# Substitutions in a minibinder against RidA

The target was the enamine deaminase RidA from Burkholderiales.

Target sequence: MQIADFPLPFSRAPYSRVMFDEDWVFVSGTIGMDYTARKLAPTVQEQTRLMLANIASYLAAADARLEHIVNYTLIIDNAEHVGAVIDTLADELPCKPTGTAMIAGIAYPGAHVEMQVIARKPAVRS

Starting minibinder: GWRQDRVILADRYDYGDRDYDPAIVLVWYNEDEDRIRVNIYYQRRGKFEYERFYVRSEDEVEDLLRDYGIRKYKEYRFRR

Computed backbone of the complex, before any changes:
Amino acid sequence: MQIADFPLPFSRAPYSRVMFDEDWVFVSGTIGMDYTARKLAPTVQEQTRLMLANIASYLAAADARLEHIVNYTLIIDNAEHVGAVIDTLADELPCKPTGTAMIAGIAYPGAHVEMQVIARKPAVRS
Amino acid sequence: GWRQDRVILADRYDYGDRDYDPAIVLVWYNEDEDRIRVNIYYQRRGKFEYERFYVRSEDEVEDLLRDYGIRKYKEYRFRR
């Protein structure tokens, strides 16, 4: 499996941002942060949008699109934020993958939403 | 329906050491409507901005990139 080199939020992070081969792409839990500047977007809606844009960029480095996502794990920090997250994903995510959503603490302080995805690449690309 | 056409990442290393305005651009195409959707996620002076545009031509996409100062970038373009 290959990796693409993207910034991580911790100096000694024990994980890869993205791993992939010719068929599969695995994206670690991603938050609504500018990872180079280490700056979270200020609102739940903005974090969800930026989170998905980040995921789109990681998938693209593995030659995969957002519509190739087949499974996600979605973590939301508080039940009061569920509506904003779900509405934003309904608007911005171009597919309906299988997945789990849960309310739980997120390791990065101030993050309201985090999503891990698995995508499957098309069998033949040209 | 809408399918993702390309992802554009602004090249941060082209700004030197003074100001940095990162941008992510998601470009979508709808073959049924022959329309292009451009989502621009960018940061300016610590403020996160999000804009969505609908255009009909590649020239209009290039105009949007120019209008947002997106001149040096990495592009991931998908095939059909």
């Amino acid at each position: 499996m290959q990796i693409a080199d993207f910034p991580l939020p911790f100096s000694r992070a024990p994980y890869s941002r993205v791993m992939f081969d010719e068929d599969w792409v695995f994206v670690s839990g991603t938050i609504g942060m500018d990872y180079t500047a280490r700056k979270l977007a200020p609102t739940v809606q903005e974090q969800t949008r930026l989170m998905l844009a980040n995921i789109a960029s990681y998938l693209a480095a593995a030659d995969a699109r957002l519509e190739h996502i087949v499974n996600y794990t979605l973590i939301i920090d508080n039940a009061e934020h569920v509506g904003a997250v779900i509405d934003t994903l309904a608007d911005e995510l171009p597919c309906k993958p299988t997945g789990t959503a849960m309310i739980a603490g997120i390791a990065y302080p101030g993050a309201h939403v985090e999503m891990q995805v698995i995508a499957r690449k098309p069998a033949v690309r040209s | 329906g809408w399918r993702q056409d390309r992802v554009i990442l602004a090249d941060r290393y082209d700004y030197g050491d003074r100001d940095y305005d990162p941008a992510i651009v998601l470009v979508w195409y709808n073959e049924d409507e022959d329309r292009i959707r451009v989502n621009i996620y960018y940061q300016r002076r610590g403020k996160f901005e999000y804009e969505r545009f609908y255009v009909r031509s590649e020239d209009e996409v290039e105009d949007l990139l120019r209008d947002y100062g997106i001149r040096k970038y990495k592009e991931y373009r998908f095939r059909r």

Nothing was measured in a laboratory: all structures and outcomes were computational predictions.

## 1. L26A + F48W + F78R

L26A + F48W + F78R greatly reduced predicted binding, and the starting design remained the incumbent. Binder L26 had touched target A56, F48 had nestled among target D34, K39–P42 and L50, and F78 had covered target A60 and D63–R65. The variant could not be placed reliably. Shrinking one hydrophobic side chain, enlarging another and replacing the third with a charge could each have disturbed the fit.

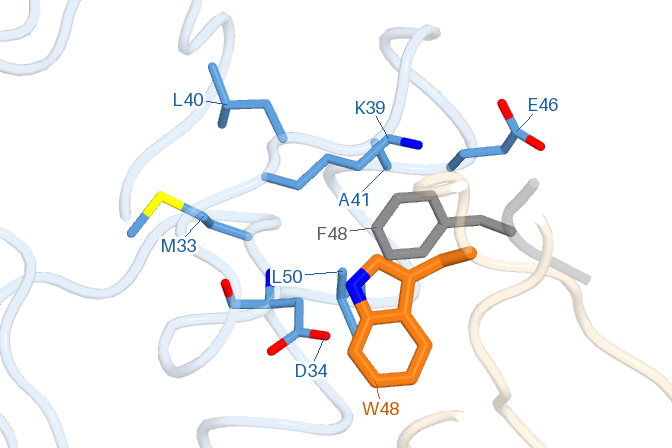
Binder F48W (old side chain gray, new orange), overlaid on the incumbent's pose near target D34, K39 and L50 (blue). Throughout, dashed lines are the polar contacts of just the one model drawn; the description keeps to bonds found in a majority of the models.

## 2. Q4E + F48W + Y76I

Q4E + F48W + Y76I scored below the incumbent and was discarded. Binder Q4 had hydrogen-bonded to the target L66 backbone, and Y76 had rested on target A60 and A61. The new contacts were uncertain, but glutamate lacks the amide donor and would bring negative charge near target E67. The bulkier binder W48 or shorter I76 may also have contributed.

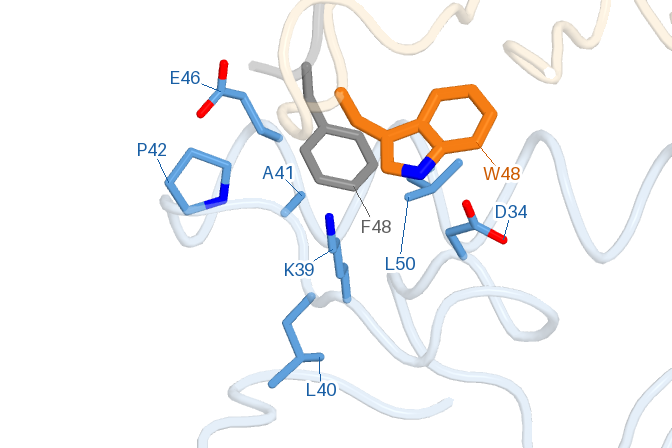
Binder F48W with target D34, K39–P42, E46 and L50.

## 3. Q4L + R12K

The modelled interaction got weaker with Q4L + R12K, so neither was kept. Binder R12 had made no persistent target contact, whereas Q4 had lain against target R65 and L66. Leucine's branched end may have fitted poorly there, although no dependable pose emerged and an indirect effect of R12K remained possible.

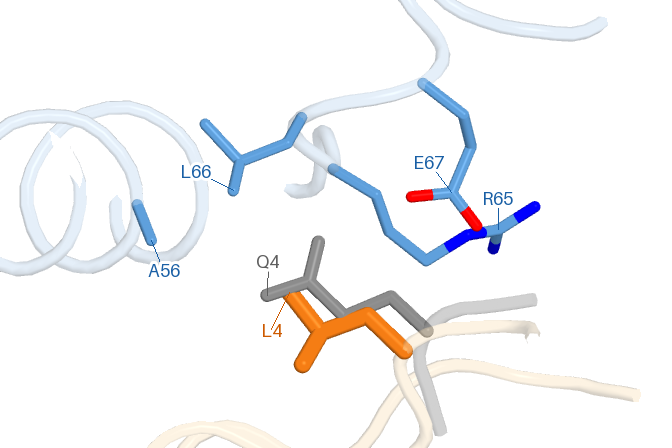
Binder Q4L with target A56, R65, L66 and E67.

## 4. Q4P + V7L

Q4P + V7L was predicted to weaken binding sharply and was rejected. In the binder's first strand, the Q4 backbone had hydrogen-bonded to target E67, and V7 had met target S57 and A60. The variant's placement was unresolved. Proline lacks a backbone NH and tends to distort strands, making it a plausible cause, though the longer leucine could also have crowded the target helix.

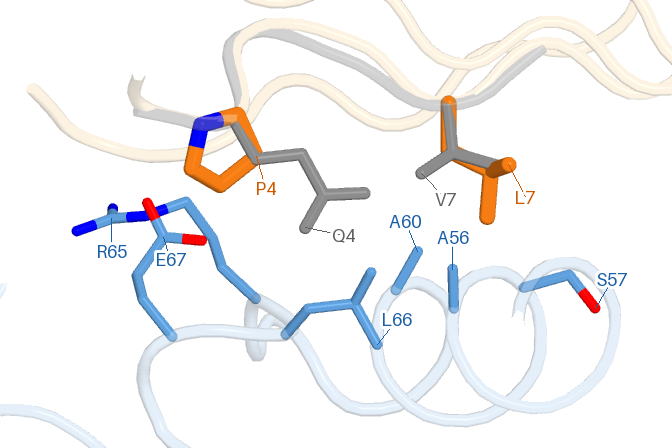
Binder Q4P + V7L, overlaid on the incumbent's pose, with target S57, A60 and R65–E67.

## 5. L26T + Q43E + Y76F

L26T + Q43E + Y76F scored far below the incumbent, which stood. No trustworthy complex was obtained. Binder Q43 had hydrogen-bonded to target D34, an acid that glutamate might repel. Threonine also offered less nonpolar surface to target A56, and phenylalanine removed the hydroxyl from the ring facing target A60 and A61.

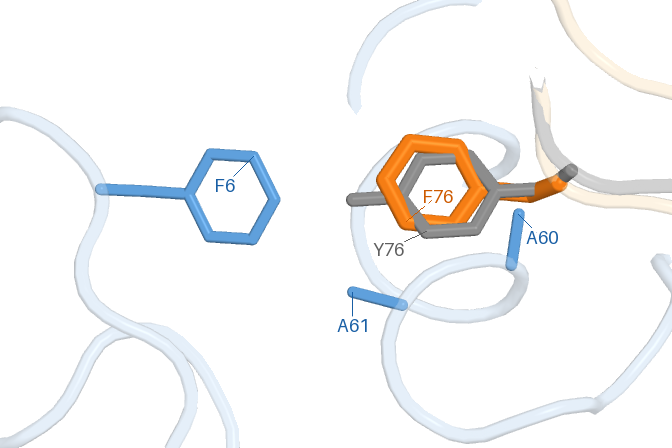
Binder Y76F, overlaid on the incumbent's pose, with target F6, A60 and A61.

## 6. Q4M + I24V

Q4M + I24V was expected to hurt binding and was dropped. Methionine could not reproduce the hydrogen bond from binder Q4 to the target L66 backbone, and valine shortened the side chain that had reached target A53. With the new geometry uncertain, neither change could be singled out.

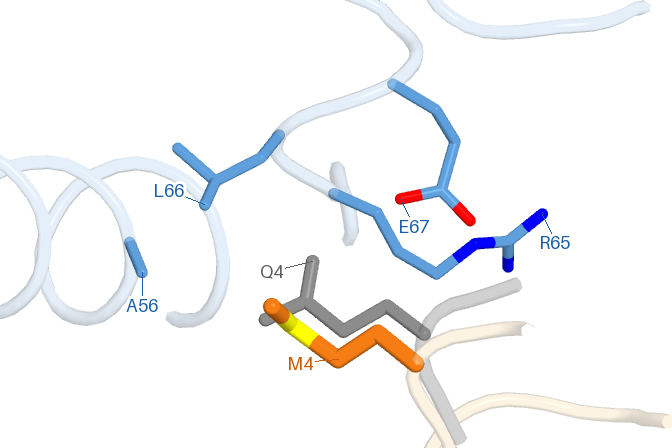
Binder Q4M with target A56 and R65–E67.

## 7. P22N + L26F + Y41Q

Predicted binding was much reduced by P22N + L26F + Y41Q, leaving the incumbent in place. Binder Y41 had leaned on target R49 and A53 while hydrogen-bonding to target E92, a double role that glutamine was unlikely to fill. Phenylalanine may have been too bulky opposite target A56, whereas binder P22 had only grazed target D34. No reliable pose was available to test these explanations.

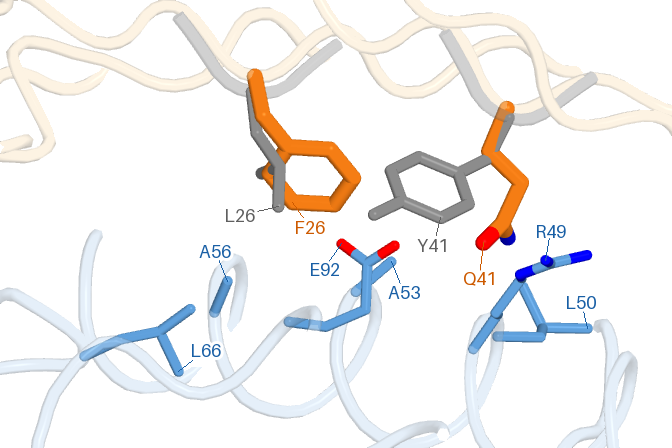
Binder L26F + Y41Q, overlaid on the incumbent's pose, with target R49, A53, A56 and E92.

## 8. R12Y + F48Y + F78L

R12Y + F48Y + F78L weakened the modelled interaction and was not retained. Its binding geometry was unclear. The added hydroxyl at binder position 48 may have been awkward to accommodate near target A41 and L50, while leucine gave up the flat ring that had covered target A60 and R65. Binder R12 had no lasting contact to lose.

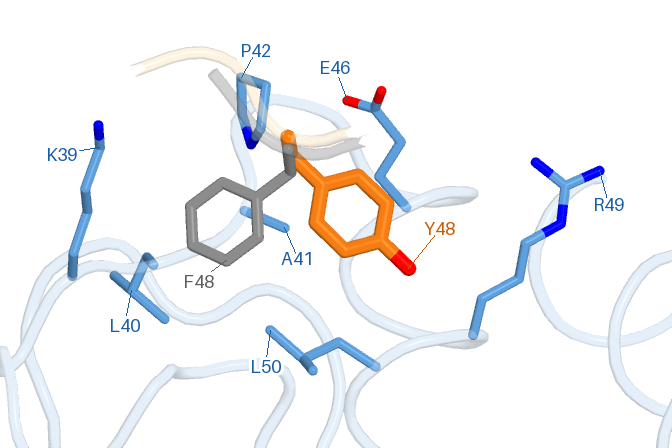
Binder F48Y with target K39–P42, E46, R49 and L50.

## 9. Q4V + P22R + W28F

Q4V + P22R + W28F greatly improved predicted binding, and this variant became the incumbent. Where proline had scarcely reached target D34, binder R22 formed a salt bridge with it and also touched target T36. Binder V4 lost glutamine's hydrogen bond to target L66 but kept the packing against R65 and L66 and the backbone bond to E67. The amide was therefore dispensable here, and valine's preference for strands may have steadied the backbone.

Binder F28 retained target L66 but no longer reached P94. Elsewhere, binder R3, L26 and Q43 gained packing against target E67, A53 and D34, respectively. The salt bridge offered an attractive explanation, but no substitution was tested alone.

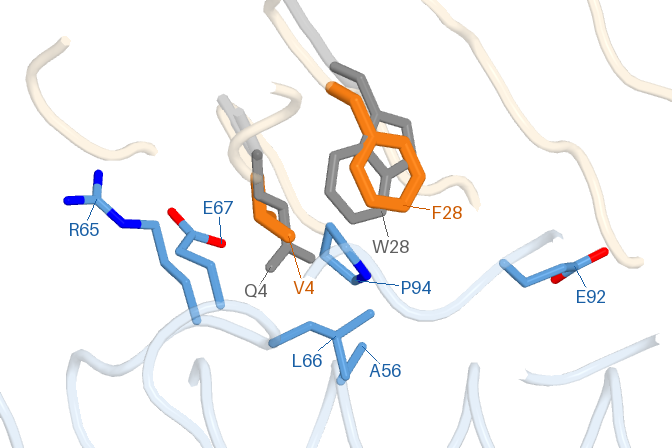
Binder Q4V + W28F with target R65–E67, E92 and P94.

## 10. F48E + R52P

F48E + R52P scored far below the new incumbent and was discarded. Both positions lay in the binder's fourth strand, where F48 had filled the patch around target A41 and L50, and R52 had formed a salt bridge with target E92 and a hydrogen bond to the D91 backbone. No convincing pose was found. Burying a carboxylate, losing the salt bridge and kinking the strand were all plausible costs.

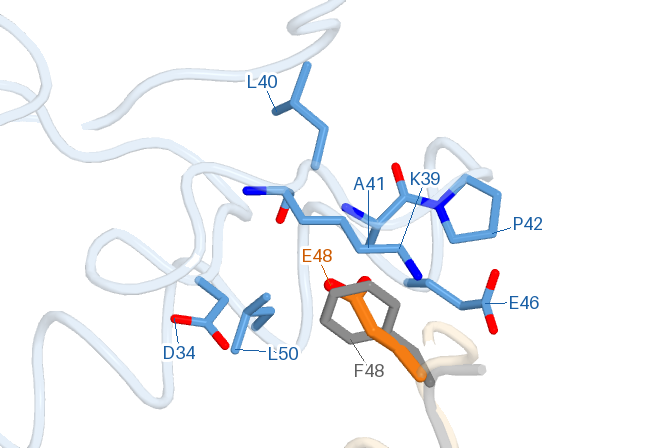
Binder F48E, overlaid on the incumbent's pose, with target D34, K39–P42, E46 and L50.

## 11. L9V + Y50E + Y76I

With L9V + Y50E + Y76I, the modelled interaction got much weaker, and the incumbent was kept. Binder Y50 had contacted target R49 and hydrogen-bonded to target E92. Its replacement gained a salt bridge to R49, but lost the E92 bond and sat near the like-charged target E46. Binder V9 only brushed target S57, and I76 kept target A60 but lost A61. Among other shifts, binder Y41 lost its own bond to target E92. Together these costs apparently outweighed the new ion pair.

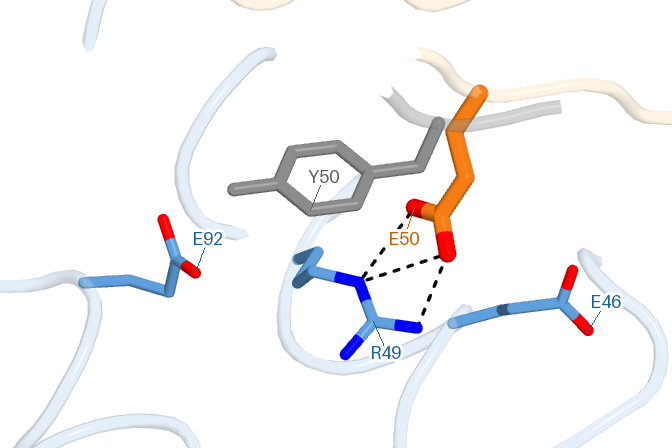
Binder Y50E with target E46, R49 and E92.

## 12. E58D + F78W

E58D + F78W was predicted to strengthen binding, and both were carried forward. Like phenylalanine, binder W78 lay against target A60, D63 and R65. It lost target A64 but added a hydrogen bond to D63, which the indole NH can donate. Binder position 58, in a helix, had no persistent target contact before or after, so tryptophan was the likelier contributor, although its effect was not isolated.

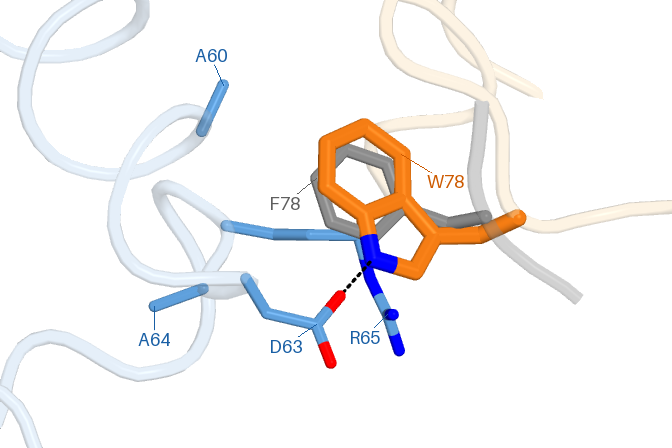
Binder F78W with target A60, D63, A64 and R65.

## 13. V4L + R52E + Y76R

V4L + R52E + Y76R was expected to hurt binding severely and was rejected. Binder R52 had formed salt bridges with target D91 and E92, so reversing its charge probably turned attraction into repulsion. Arginine also seemed a poor partner for target A60 and A61, and leucine may have disturbed valine's fit against target R65 and L66. The resulting contacts could not be established.

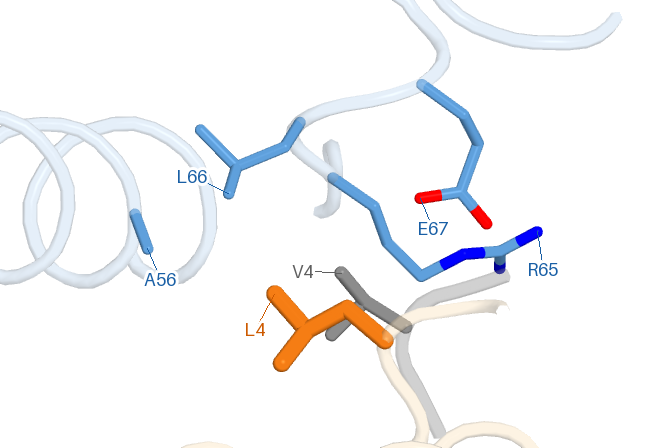
Binder V4L with target A56 and R65–E67.

## 14. R37Q + Y41R + R52K

Predicted binding was greatly reduced by R37Q + Y41R + R52K, and none was adopted. The variant had no well-defined placement. Replacing binder Y41 removed a ring from target R49 and A53 and could have set a positive charge against that arginine. Lysine preserved the charge of binder R52 but perhaps not its ability to span target D91 and E92, which binder R37 had only skimmed.

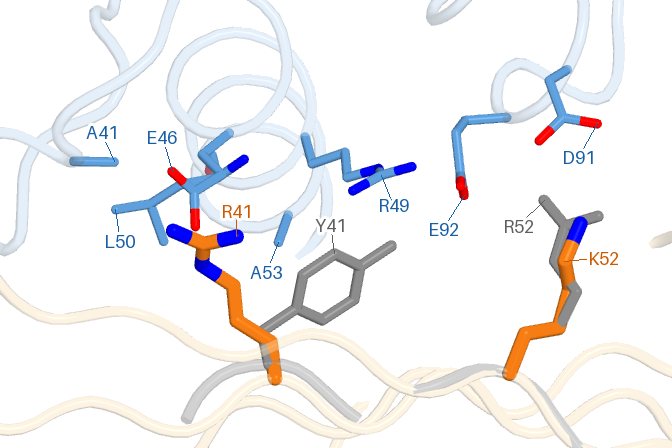
Binder Y41R + R52K, overlaid on the incumbent's pose, with target R49, A53, D91 and E92.

## 15. D5T + D19R + R45N

D5T + D19R + R45N scored above the incumbent and replaced it. None of these binder positions touched the target consistently, before or after. Elsewhere, binder Q43 gained a hydrogen bond to target K39, while L9 and F48 lost contact with target S57 and P42, respectively. The contacts did not clearly explain the improvement.

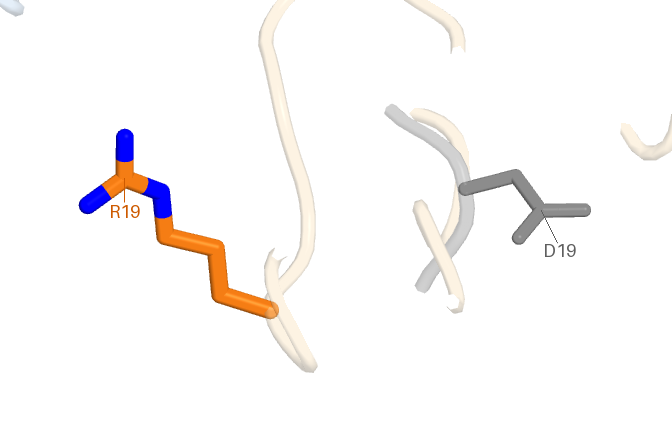
Binder D19R, with the old binder overlaid on the new pose and no target residue close enough to draw.

## 16. V4H + Q43E + Y76W

V4H + Q43E + Y76W made the modelled interaction much weaker and was discarded. Binder H4 preserved valine's contacts, E43 exchanged a hydrogen bond with target K39 for a salt bridge, and W76 added a hydrogen bond to the target A60 backbone. However, binder R3 and W78 lost packing against target E67 and D63, respectively. The larger side chains may have displaced their neighbours, but the contacts accounted poorly for so large a decline.

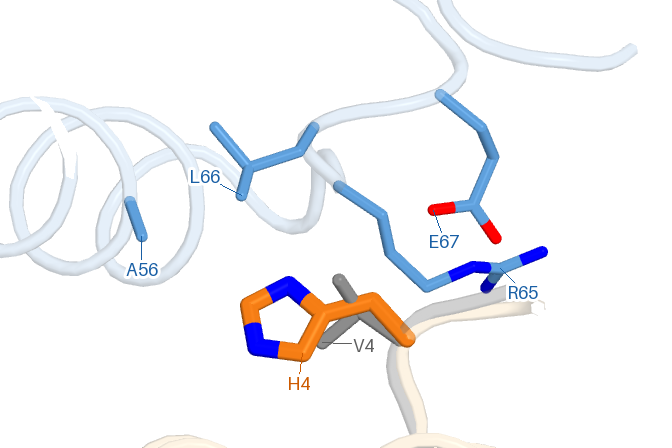
Binder V4H with target A56 and R65–E67.

## Final design and predicted preferences

Variant 15 was the best overall and scored far above the start. It carried Q4V + D5T + D19R + P22R + W28F + R45N + E58D + F78W.

Final sequence: GWRVTRVILADRYDYGDRRYDRAIVLVFYNEDEDRIRVNIYYQRNGKFEYERFYVRSDDEVEDLLRDYGIRKYKEYRWRR

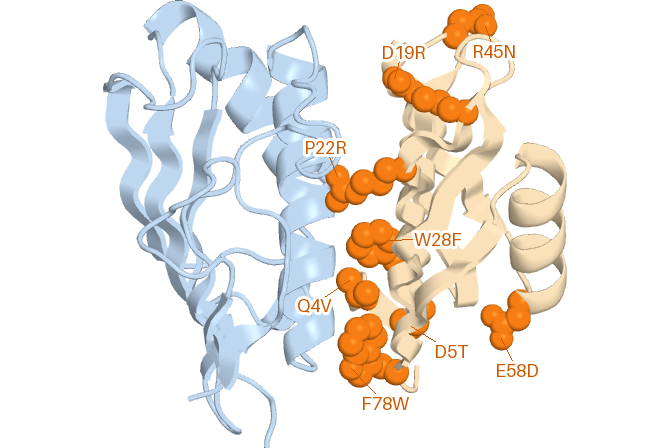
The final complex, with the target pale blue, the binder pale orange and side chains differing from the start as orange spheres.

The predictions favored a binder sheet that laid hydrophobic side chains over the target's alanine-rich helix and nearby L66. Binder V7, I24, L26, F28 and Y76 supplied this surface. Compact V4 accompanied backbone hydrogen bonds to target R65 and E67, F48 fitted among target D34, K39, A41 and L50, and W78 combined aromatic packing with a hydrogen bond to target D63. Binder Y41 and Y50 set their rings against target R49.

The target's acids were best matched by donors and positive charges: binder N39, Y50 and R52 for target E92, and binder R22 for target D34. Neutral binder Q43 and the G46 backbone held target K39.

Because substitutions were always combined, individual preferences remained inferences. Within that limit, the predictions favored avoiding proline at binder strand positions 4 and 52, acids at 43, 48, 50 and 52, arginine in place of interface aromatics, and replacement of L26, F48 or Y76, even by similar residues.